# Antibody recognition of a bacterial DUF2493 domain-containing protein

The target, a bacterial DUF2493 domain-containing protein: MRVIIAGSRTCTDFQLVESAIAASGFVITRIISGGAKGVDQAGEQWARRNDIPIERFDPDWKRFGRGAGPMRNREMAQNADALIAIWDGKSKGTHNMIDLAKRQGLEVFIYPL

The starting antibody Fv, with each chain numbered sequentially: VH: QVQLQESGAEVMKPGASVKISCKATGYKYTNNLSEWVKQRPGHGLEWIGEIYPNFGIPYYNEKFKGKATFTADTSSNTAYMQLSSLTSEDSAVYYCARYYKRRQYWGQGTTLTVSS VL: DIELTQSPATLSVTPGDSVSLSCRASQSVVDLLHWYQQKSHESPRLLIKYANQPESGIPSRFSGSGSGTDFTLSINSVETEDFGMYFCQQFFVGDYTFGGGTKLEIK

Backbone model:
């Protein structure tokens, strides 16, 4: 599966990301990454350690301004099969990623903080 | 066919609480986003929030924090919304909605009347 | 909150007319906007996804256009079954909102 790993920009806990991947039961063949600090980059680190390809989607601030994050998240959902979200139930950015994934029909696994 | 069945109409007194249910039938998956929407005459539609049933994680519109509480029972494929401390402002039709395979489905609506 | 302003509030037409309904957002929502139809005594029904993508089973006379702050729902040759309310909804980051609606009624 092509899997998005998303969550807080302040969570750098690599072991938490490993635990979330294991708990998901997803068979990961590619990581889809938004490239943000925290969970996104920890997911990229997991991919590198496991020899899993990374496809990175950067926000287009010039084109979309404040909409760059949501549009990057929508593009990620269009290119993925599943989402692993590490989420406190409060982050609006992570909620946006989860919501767009659900609307796109992705398999979603939420690992609570 | 996917169908969402909401609980029946309710007549309640101010200060009471009510629990509205939304049961899905016609599909085998239990991990579906469940949304709740309020409709009052003259006030249009208001998004209350949503719940991710398999994880029991609600996300509320700020305006409804403390008013609405979402829960879910994945074994019965049912989402719940409890409204607390009822006032006449809570009199409305309440809809549930769900996504399944990129499609959105709506319940039939639950009419709540709060009167003295 | 992102405010959605729909115009006109009411649109009176004869079957066979073509119409356009406006939805304007207080800030850009890019294309994260849906259009809903609600007939009298019925639940809302999703018509157009992401500003311009018809939902499966929606008649081809319905179309959507726009992005950013200005959105249009078009109905080409209105049929008697089309009378009712039309709402736009944004699902940009934060709290989602609906427009006030446009009532499409028989002239």
């Amino acid at each position: 599966m092509r899997v998005i790993i998303a969550g807080s920009r302040t969570c750098t806990d690599f072991q938490l990301v490993e635990s979330a991947i294991a708990a998901s039961g997803f068979v990961i063949t590619r990581i889809i990454s938004g490239g943000a600090k925290g969970v996104d980059q920890a997911g990229e680190q997991w991919a590198r350690r496991n020899d899993i390809p990374i496809e990175r989607f950067d926000p287009d601030w010039k084109r979309f301004g404040r909409g760059a994050g949501p549009m990057r998240n929508r593009e990620m959902a269009q290119n993925a099969d599943a989402l692993i979200a590490i989420w406190d139930g409060k982050s609006k950015g992570t909620h946006n990623m989860i919501d767009l994934a659900k609307r796109q029909g992705l398999e979603v696994f939420i690992y609570p903080l | 066919q996917v169908q969402l069945q909401e609980s029946g109409a309710e007549v309640m007194k101010p200060g009471a609480s009510v629990k509205i249910s939304c049961k899905a039938t016609g599909y085998k998956y239990t991990n579906n986003l469940s949304e709740w929407v309020k409709q009052r005459p003259g006030h249009g539609l208001e998004w209350i929030g949503e719940i991710y049933p398999n994880f029991g994680i609600p996300y509320y519109n700020e305006k409804f924090k403390g008013k609405a509480t979402f829960t879910a029972d994945t074994s019965s494929n049912t989402a719940y919304m409890q409204l607390s401390s009822l006032t006449s402002e809570d009199s409305a039709v309440y809809y549930c909605a769900r996504y399944y395979k990129r499609r959105q489905y709506w319940g039939q609506g639950t009419t709540l009347t709060v009167s003295s | 909150d992102i405010e959605l302003t729909q115009s006109p509030a009411t649109l009176s037409v004869t079957p066979g007319d073509s119409v356009s309904l406006s939805c304007r957002a207080s800030q850009s929502v890019v294309d994260l906007l849906h259009w809903y139809q609600q007939k009298s005594h019925e639940s809302p029904r999703l018509l157009i996804k992401y500003a311009n993508q018809p939902e499966s089973g929606i008649p081809s006379r319905f179309s959507g256009s726009g992005s950013g702050t200005d959105f249009t729902l078009s109905i080409n040759s209105v049929e008697t079954e089309d009378f009712g309310m039309y709402f736009c909804q944004q699902f940009f980051v934060g709290d989602y909102t609906f427009g006030g609606g446009t009532k499409l009624e028989i002239k």

All structures and binding outcomes here were computed, and none was tested by experiment.

## CDR-L3 and the target's H95 helix

The first mutant, L:G94L, was predicted to impair binding severely. (H: and L: mark the binder's heavy and light chains; unprefixed residues are the target's.) The glycine in CDR-L3 had only grazed K92, whereas leucine pressed against H95, and several heavy-chain contacts shifted. A bulky side chain may have crowded this spot or altered the loop's shape. The starting design remained the incumbent, the best design so far and the parent of each new mutant.

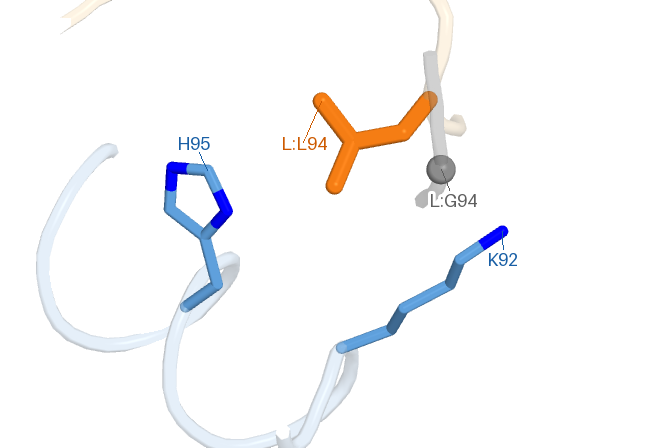
L:G94L beside K92 and H95, with the old side chain in gray, the new one in orange and target residues in blue. The close-ups each come from a single predicted structure, whose polar contacts are dashed; the text goes by what most predictions agree on, which may be fewer bonds.

L:Y96P was predicted to be tolerated, but offered no advantage and was not kept. Tyrosine had rested against H95 and D99 and hydrogen-bonded to D99, while proline merely brushed R103. New salt bridges from H:E35 and H:E50 to K102 may have offset the missing ring.

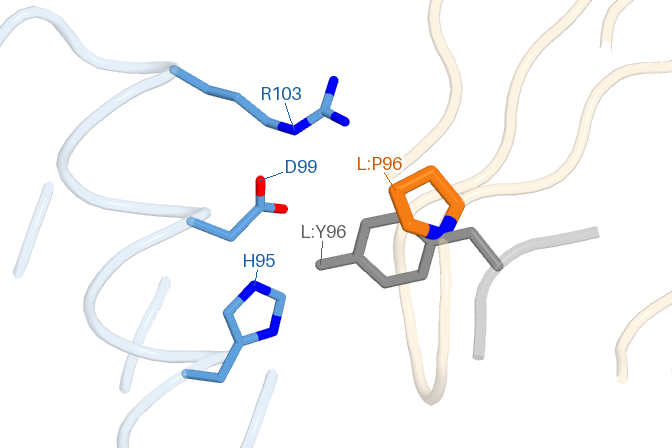
L:Y96P with H95, D99 and R103.

## The second CDR loops and their neighbours

With H:N31K/H:Y52F/L:Y50R, the modelled interface deteriorated sharply. In CDR-H1, lysine formed a salt bridge with E107 but gave up the asparagine's hydrogen bond to the V108 backbone. In CDR-H2, phenylalanine kept most of the tyrosine's packing but lost I110. In CDR-L2, arginine placed a positive charge beside R74. Repulsion there was plausible, although no single substitution could be blamed.

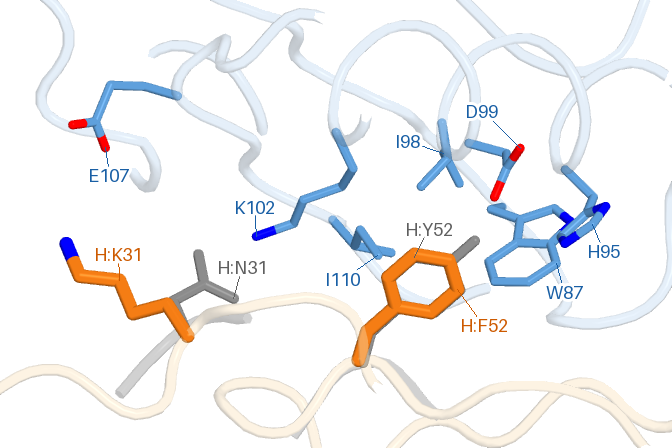
H:Y52F and H:N31K with W87, H95, I98, D99, K102, E107 and I110.

H:Y59N brought a large predicted loss. Like the tyrosine, asparagine touched W87 and H95, and it even added a hydrogen bond to H95. However, neighbouring H:Y52 lost contact with H95 and K102. A small amide probably could not replace a broad ring against these aromatic target residues.

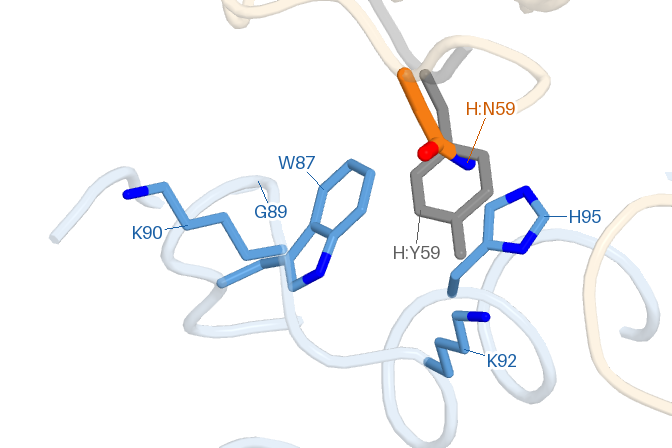
H:Y59N with W87, G89, K90, K92 and H95.

The modelled interaction also became much weaker with L:Y50V. Valine still touched R74, as tyrosine had, so the contacts alone did not explain the result. An aromatic face can attract an arginine's flat, charged end in a way that a short aliphatic group cannot, which may have mattered.

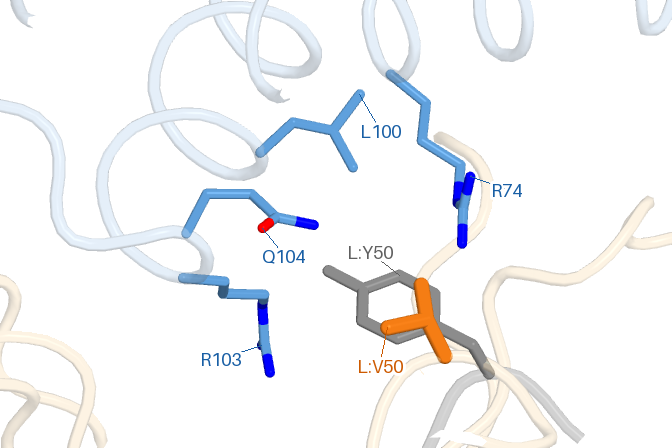
L:Y50V with R74, L100, R103 and Q104.

L:F92N was predicted to be highly damaging. This CDR-L3 phenylalanine had lain against G67 and P70, where a helix offered a surface suited to a flat, nonpolar ring. Asparagine made only glancing contact with those residues, R66 and N96, suggesting that it left the patch poorly covered.

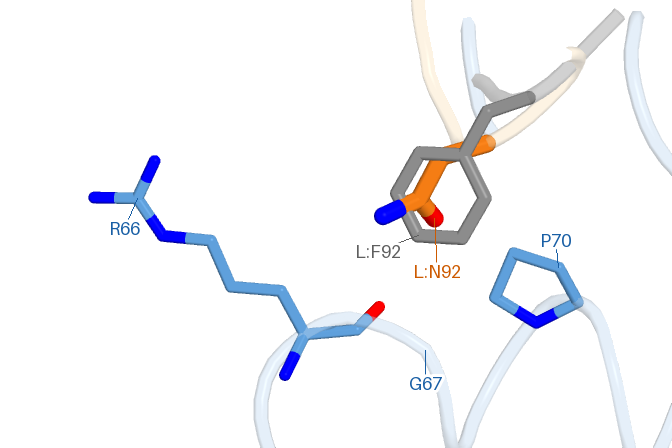
L:F92N with R66, G67 and P70.

For L:Y50P, the predicted loss was again large. A backbone hydrogen bond to R74 replaced the tyrosine's packing, and H:N31 lost hydrogen bonds to K102 and V108. As with valine, the missing ring was a likely cause, and proline may also have constrained the loop.

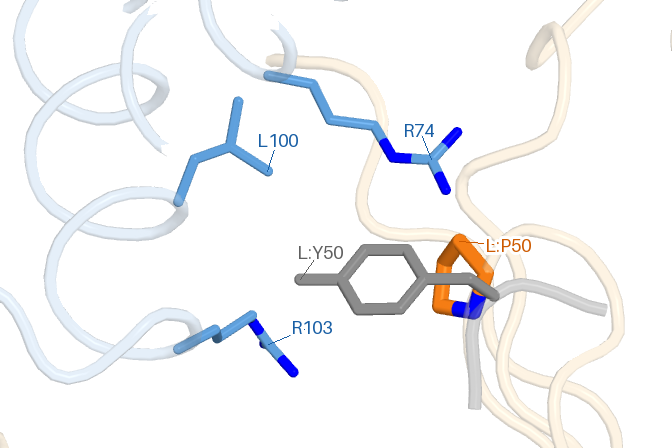
L:Y50P with R74, L100 and R103.

H:I57F was predicted to impair binding, though less severely. The CDR-H2 isoleucine had nestled against the strand residues W87 and I110; phenylalanine left both and met P112 instead. Shape apparently counted for more than hydrophobic bulk here.

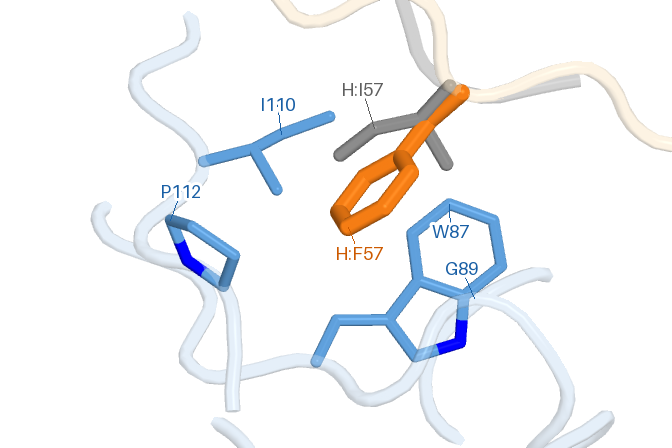
H:I57F with W87, G89, I110 and P112.

The combination H:I57V/H:Y59V/L:Q53E weakened the modelled interaction. H:V57 retained W87 but no longer reached I110, and H:V59 retained H95 but lost W87. In CDR-L2, glutamate turned a marginal contact with R74 into a salt bridge. Thinner packing may have outweighed that new charge pair, but the effects were not separated. The starting design was still the incumbent.

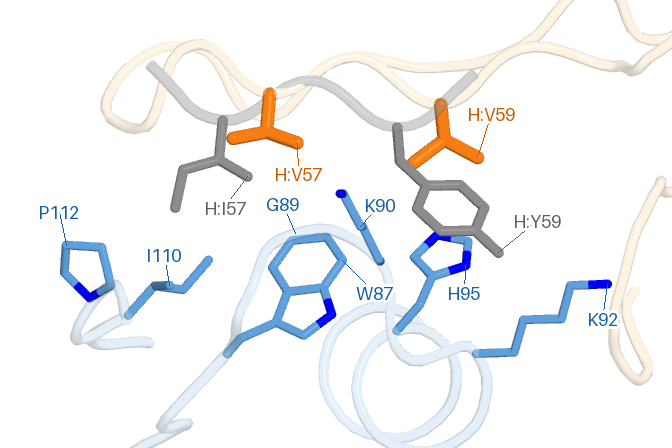
H:Y59V and H:I57V with W87, G89, K90, K92, H95, I110 and P112.

## The third and first CDR loops

H:R102G was predicted to improve binding, and this mutant became the incumbent. The CDR-H3 arginine had leaned on Q104, whereas glycine only skimmed the target from K102 to G105. No new contact explained the gain, and H:N31 even lost hydrogen bonds. Removing a positive charge near K102 and R103, or freeing the loop's backbone, may have helped.

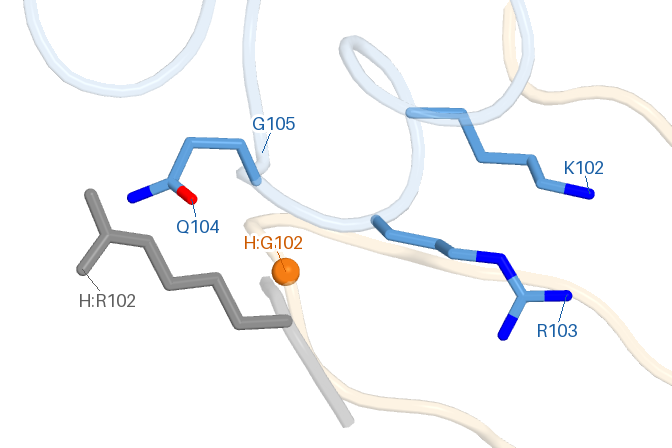
H:R102G with the target's K102, R103, Q104 and G105.

L:F91M caused a steep deterioration in the modelled interface. The CDR-L3 phenylalanine had fitted against L100 and R103. Methionine left both, touching D99 and making a backbone hydrogen bond to N96. The flexible chain seemed a poor substitute for a ring that could serve both a leucine and an arginine.

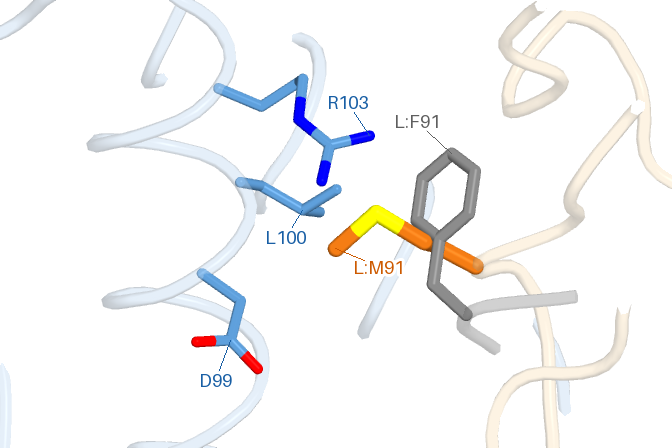
L:F91M with D99, L100 and R103.

H:K28T left predicted binding essentially unchanged and was not carried forward. Neither lysine nor threonine at this CDR-H1 position made lasting contact with the target, which probably explained the indifference.

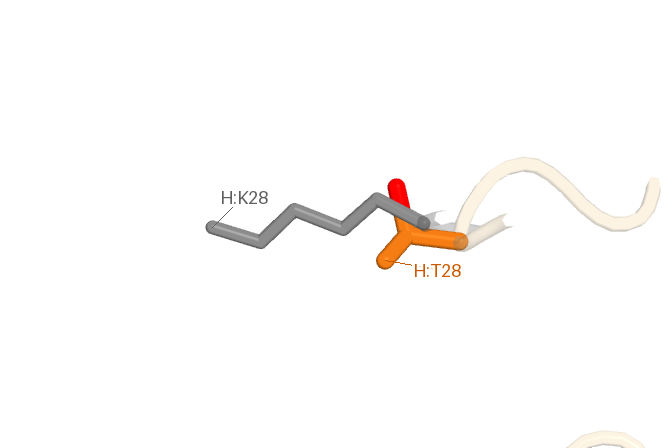
H:K28T, with no target residue close enough to be drawn.

L:D31F was predicted to impair binding greatly. The CDR-L1 aspartate had formed a salt bridge with R74, and phenylalanine exchanged it for contact with M71. The added nonpolar packing apparently could not make up for removing the arginine's charge partner.

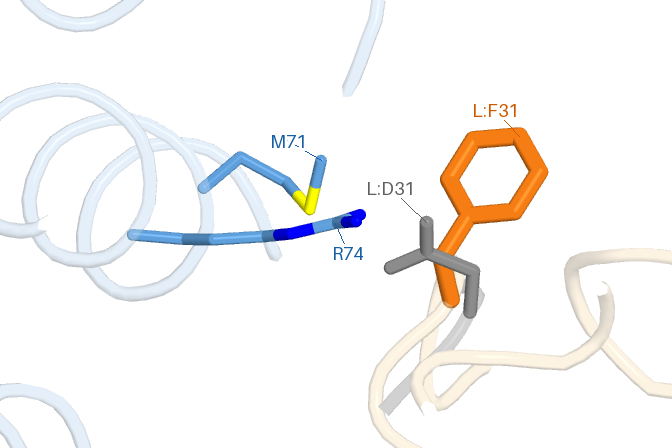
L:D31F with M71 and R74.

L:Y96F produced a predicted gain and joined H:R102G in the incumbent. The ring stayed against H95 and D99 without the hydrogen bond to D99, and L:L32 gained contact with M71. Together with the tolerated proline, this suggested that the hydroxyl was dispensable. Burying it may have cost more than its hydrogen bond returned.

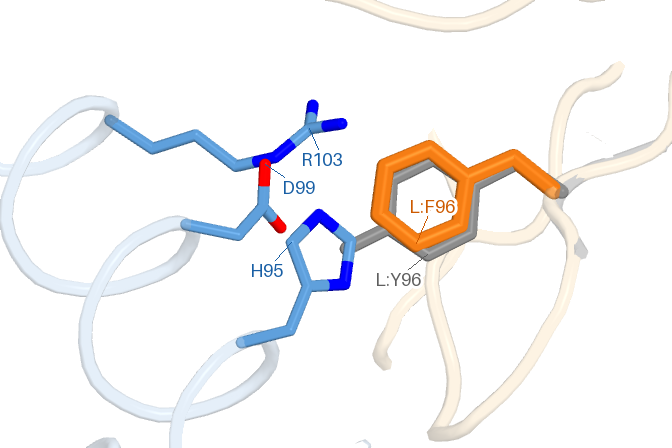
L:Y96F with H95, D99 and R103.

The modelled interaction became far weaker with L:F91I. Isoleucine kept the phenylalanine's contact with R103 but not with L100, and nearby L:V93 came away from P70, K92 and N96. The branched side chain may have changed how CDR-L3 sat on the target.

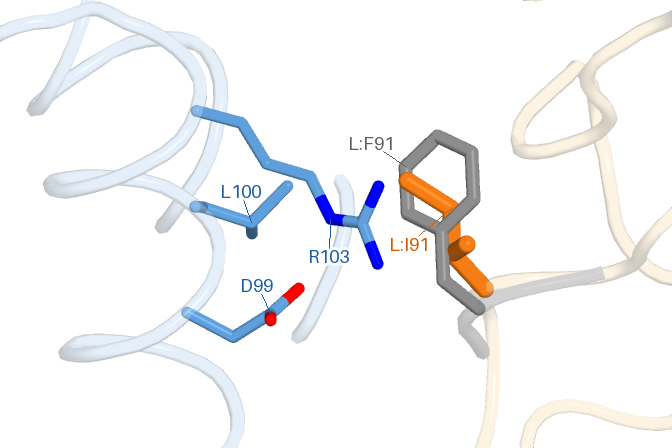
L:F91I with D99, L100 and R103.

## Contacts across both binder chains

H:Y59H/L:Y50N/L:G94S was predicted to be severely damaging. In the incumbent, H:Y59 had contacted W87, K90 and H95, L:Y50 had lain against R74, and L:G94 had sat at the edge of K92. The mutant could not be placed reliably on the target, so its contacts were unknown. Each position had been sensitive before, but the blame could not be divided.

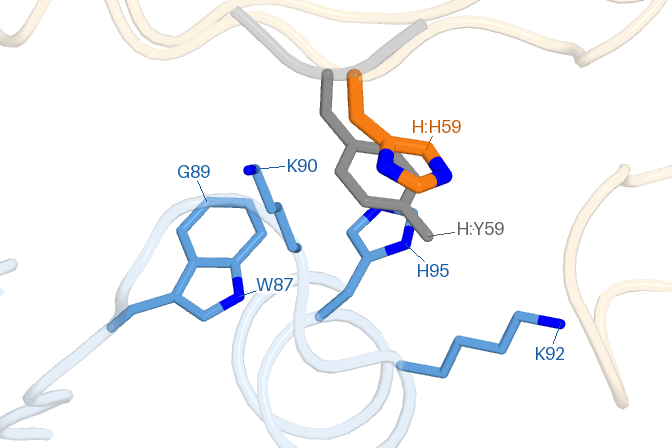
H:Y59H with W87, G89, K90, K92 and H95.

L:F91Y added only a hydroxyl, and the predicted loss was large. Tyrosine stayed against R103 and hydrogen-bonded to it, but lost L100. Meanwhile L:H34 lost its own hydrogen bond to R103, and L:V93 left P70 and N96. Methionine, isoleucine and tyrosine had all forfeited L100, suggesting that the site needed phenylalanine's particular shape and nonpolar tip.

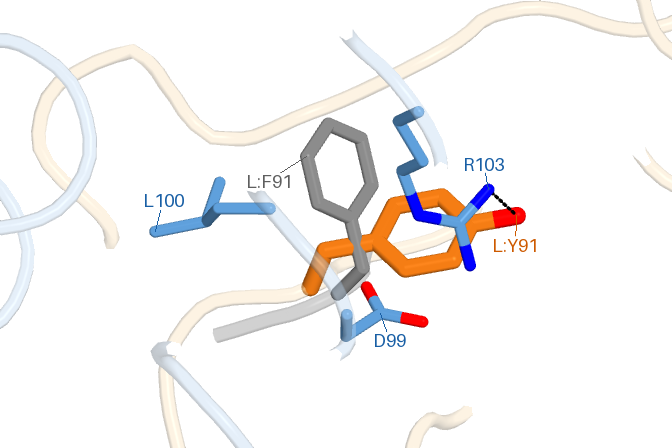
L:F91Y with D99, L100 and R103.

With H:N31R/H:N32Y/L:V93D, the modelled interface improved, and all three substitutions entered the incumbent. H:N31 had by then only grazed V108; arginine reached the backbone of A23 and S24 with hydrogen bonds and lay against S24 and F109. Position H:32 made no lasting target contact as either residue. In CDR-L3, aspartate gave up the valine's contacts with P70 and N96 but added a salt bridge to K92. H:Y52 also shifted, leaving I98 and hydrogen-bonding to the backbone of V108 and I110. The new polar contacts plausibly helped, although no substitution could be credited alone.

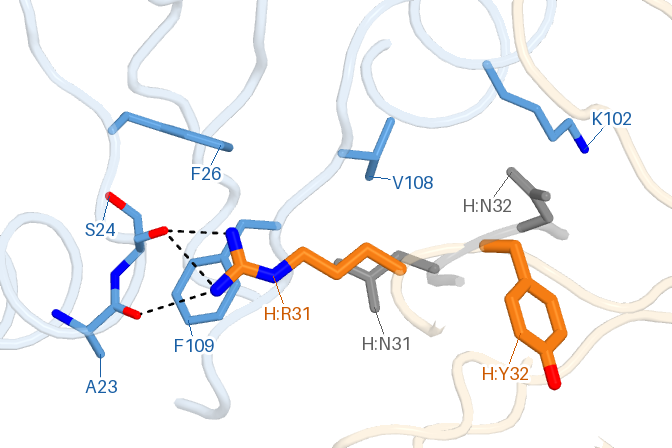
H:N31R and H:N32Y with A23, S24, F26, K102, V108 and F109.

## What the target wants from a binder

The best design carried H:N31R/H:N32Y/H:R102G/L:V93D/L:Y96F. Its interface was modelled with confidence, and its predicted binding was far better than that of the start.

Its sequence: VH: QVQLQESGAEVMKPGASVKISCKATGYKYTRYLSEWVKQRPGHGLEWIGEIYPNFGIPYYNEKFKGKATFTADTSSNTAYMQLSSLTSEDSAVYYCARYYKGRQYWGQGTTLTVSS VL: DIELTQSPATLSVTPGDSVSLSCRASQSVVDLLHWYQQKSHESPRLLIKYANQPESGIPSRFSGSGSGTDFTLSINSVETEDFGMYFCQQFFDGDFTFGGGTKLEIK

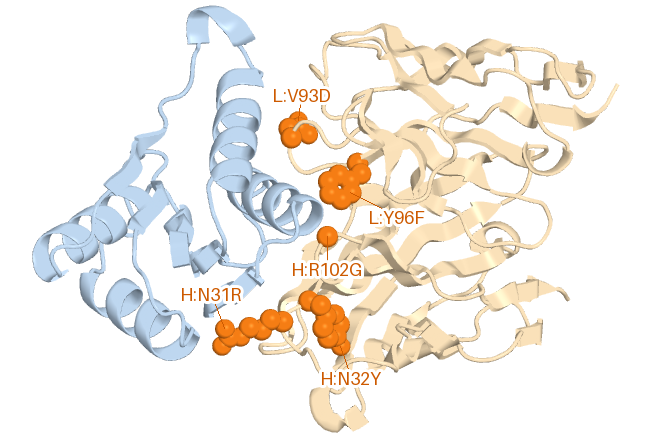
The final complex, with the target in pale blue, the binder in pale orange and side chains that differ from the start as orange spheres.

On the target's helices, the predictions favored well-fitted aromatic rings: L:F91 against L100 and R103, L:F92 near G67, L:Y50 against R74, and L:F96 against H95 and D99. Around W87 and the strand holding I110, they favored H:Y59 and the branched H:I57. In the final model, H:Y52 and H:F55 also covered that strand, and H:R31 extended the interface to A23 and S24.

The target's basic residues were met by acidic partners. The clearest evidence was for L:D31 at R74, while the final model also paired L:D93 and L:D95 with K92, and H:E35 and H:E50 with K102. Glycine was preferred to arginine at H:102 and to leucine at L:94.

The predictions argued against replacing the rings at L:50, L:91, L:92 and H:59, enlarging H:I57, or trading the R74 salt bridge for nonpolar contact. They also favored rings without a hydroxyl at L:91 and L:96, where an extra hydrogen bond did not mean a better modelled interface.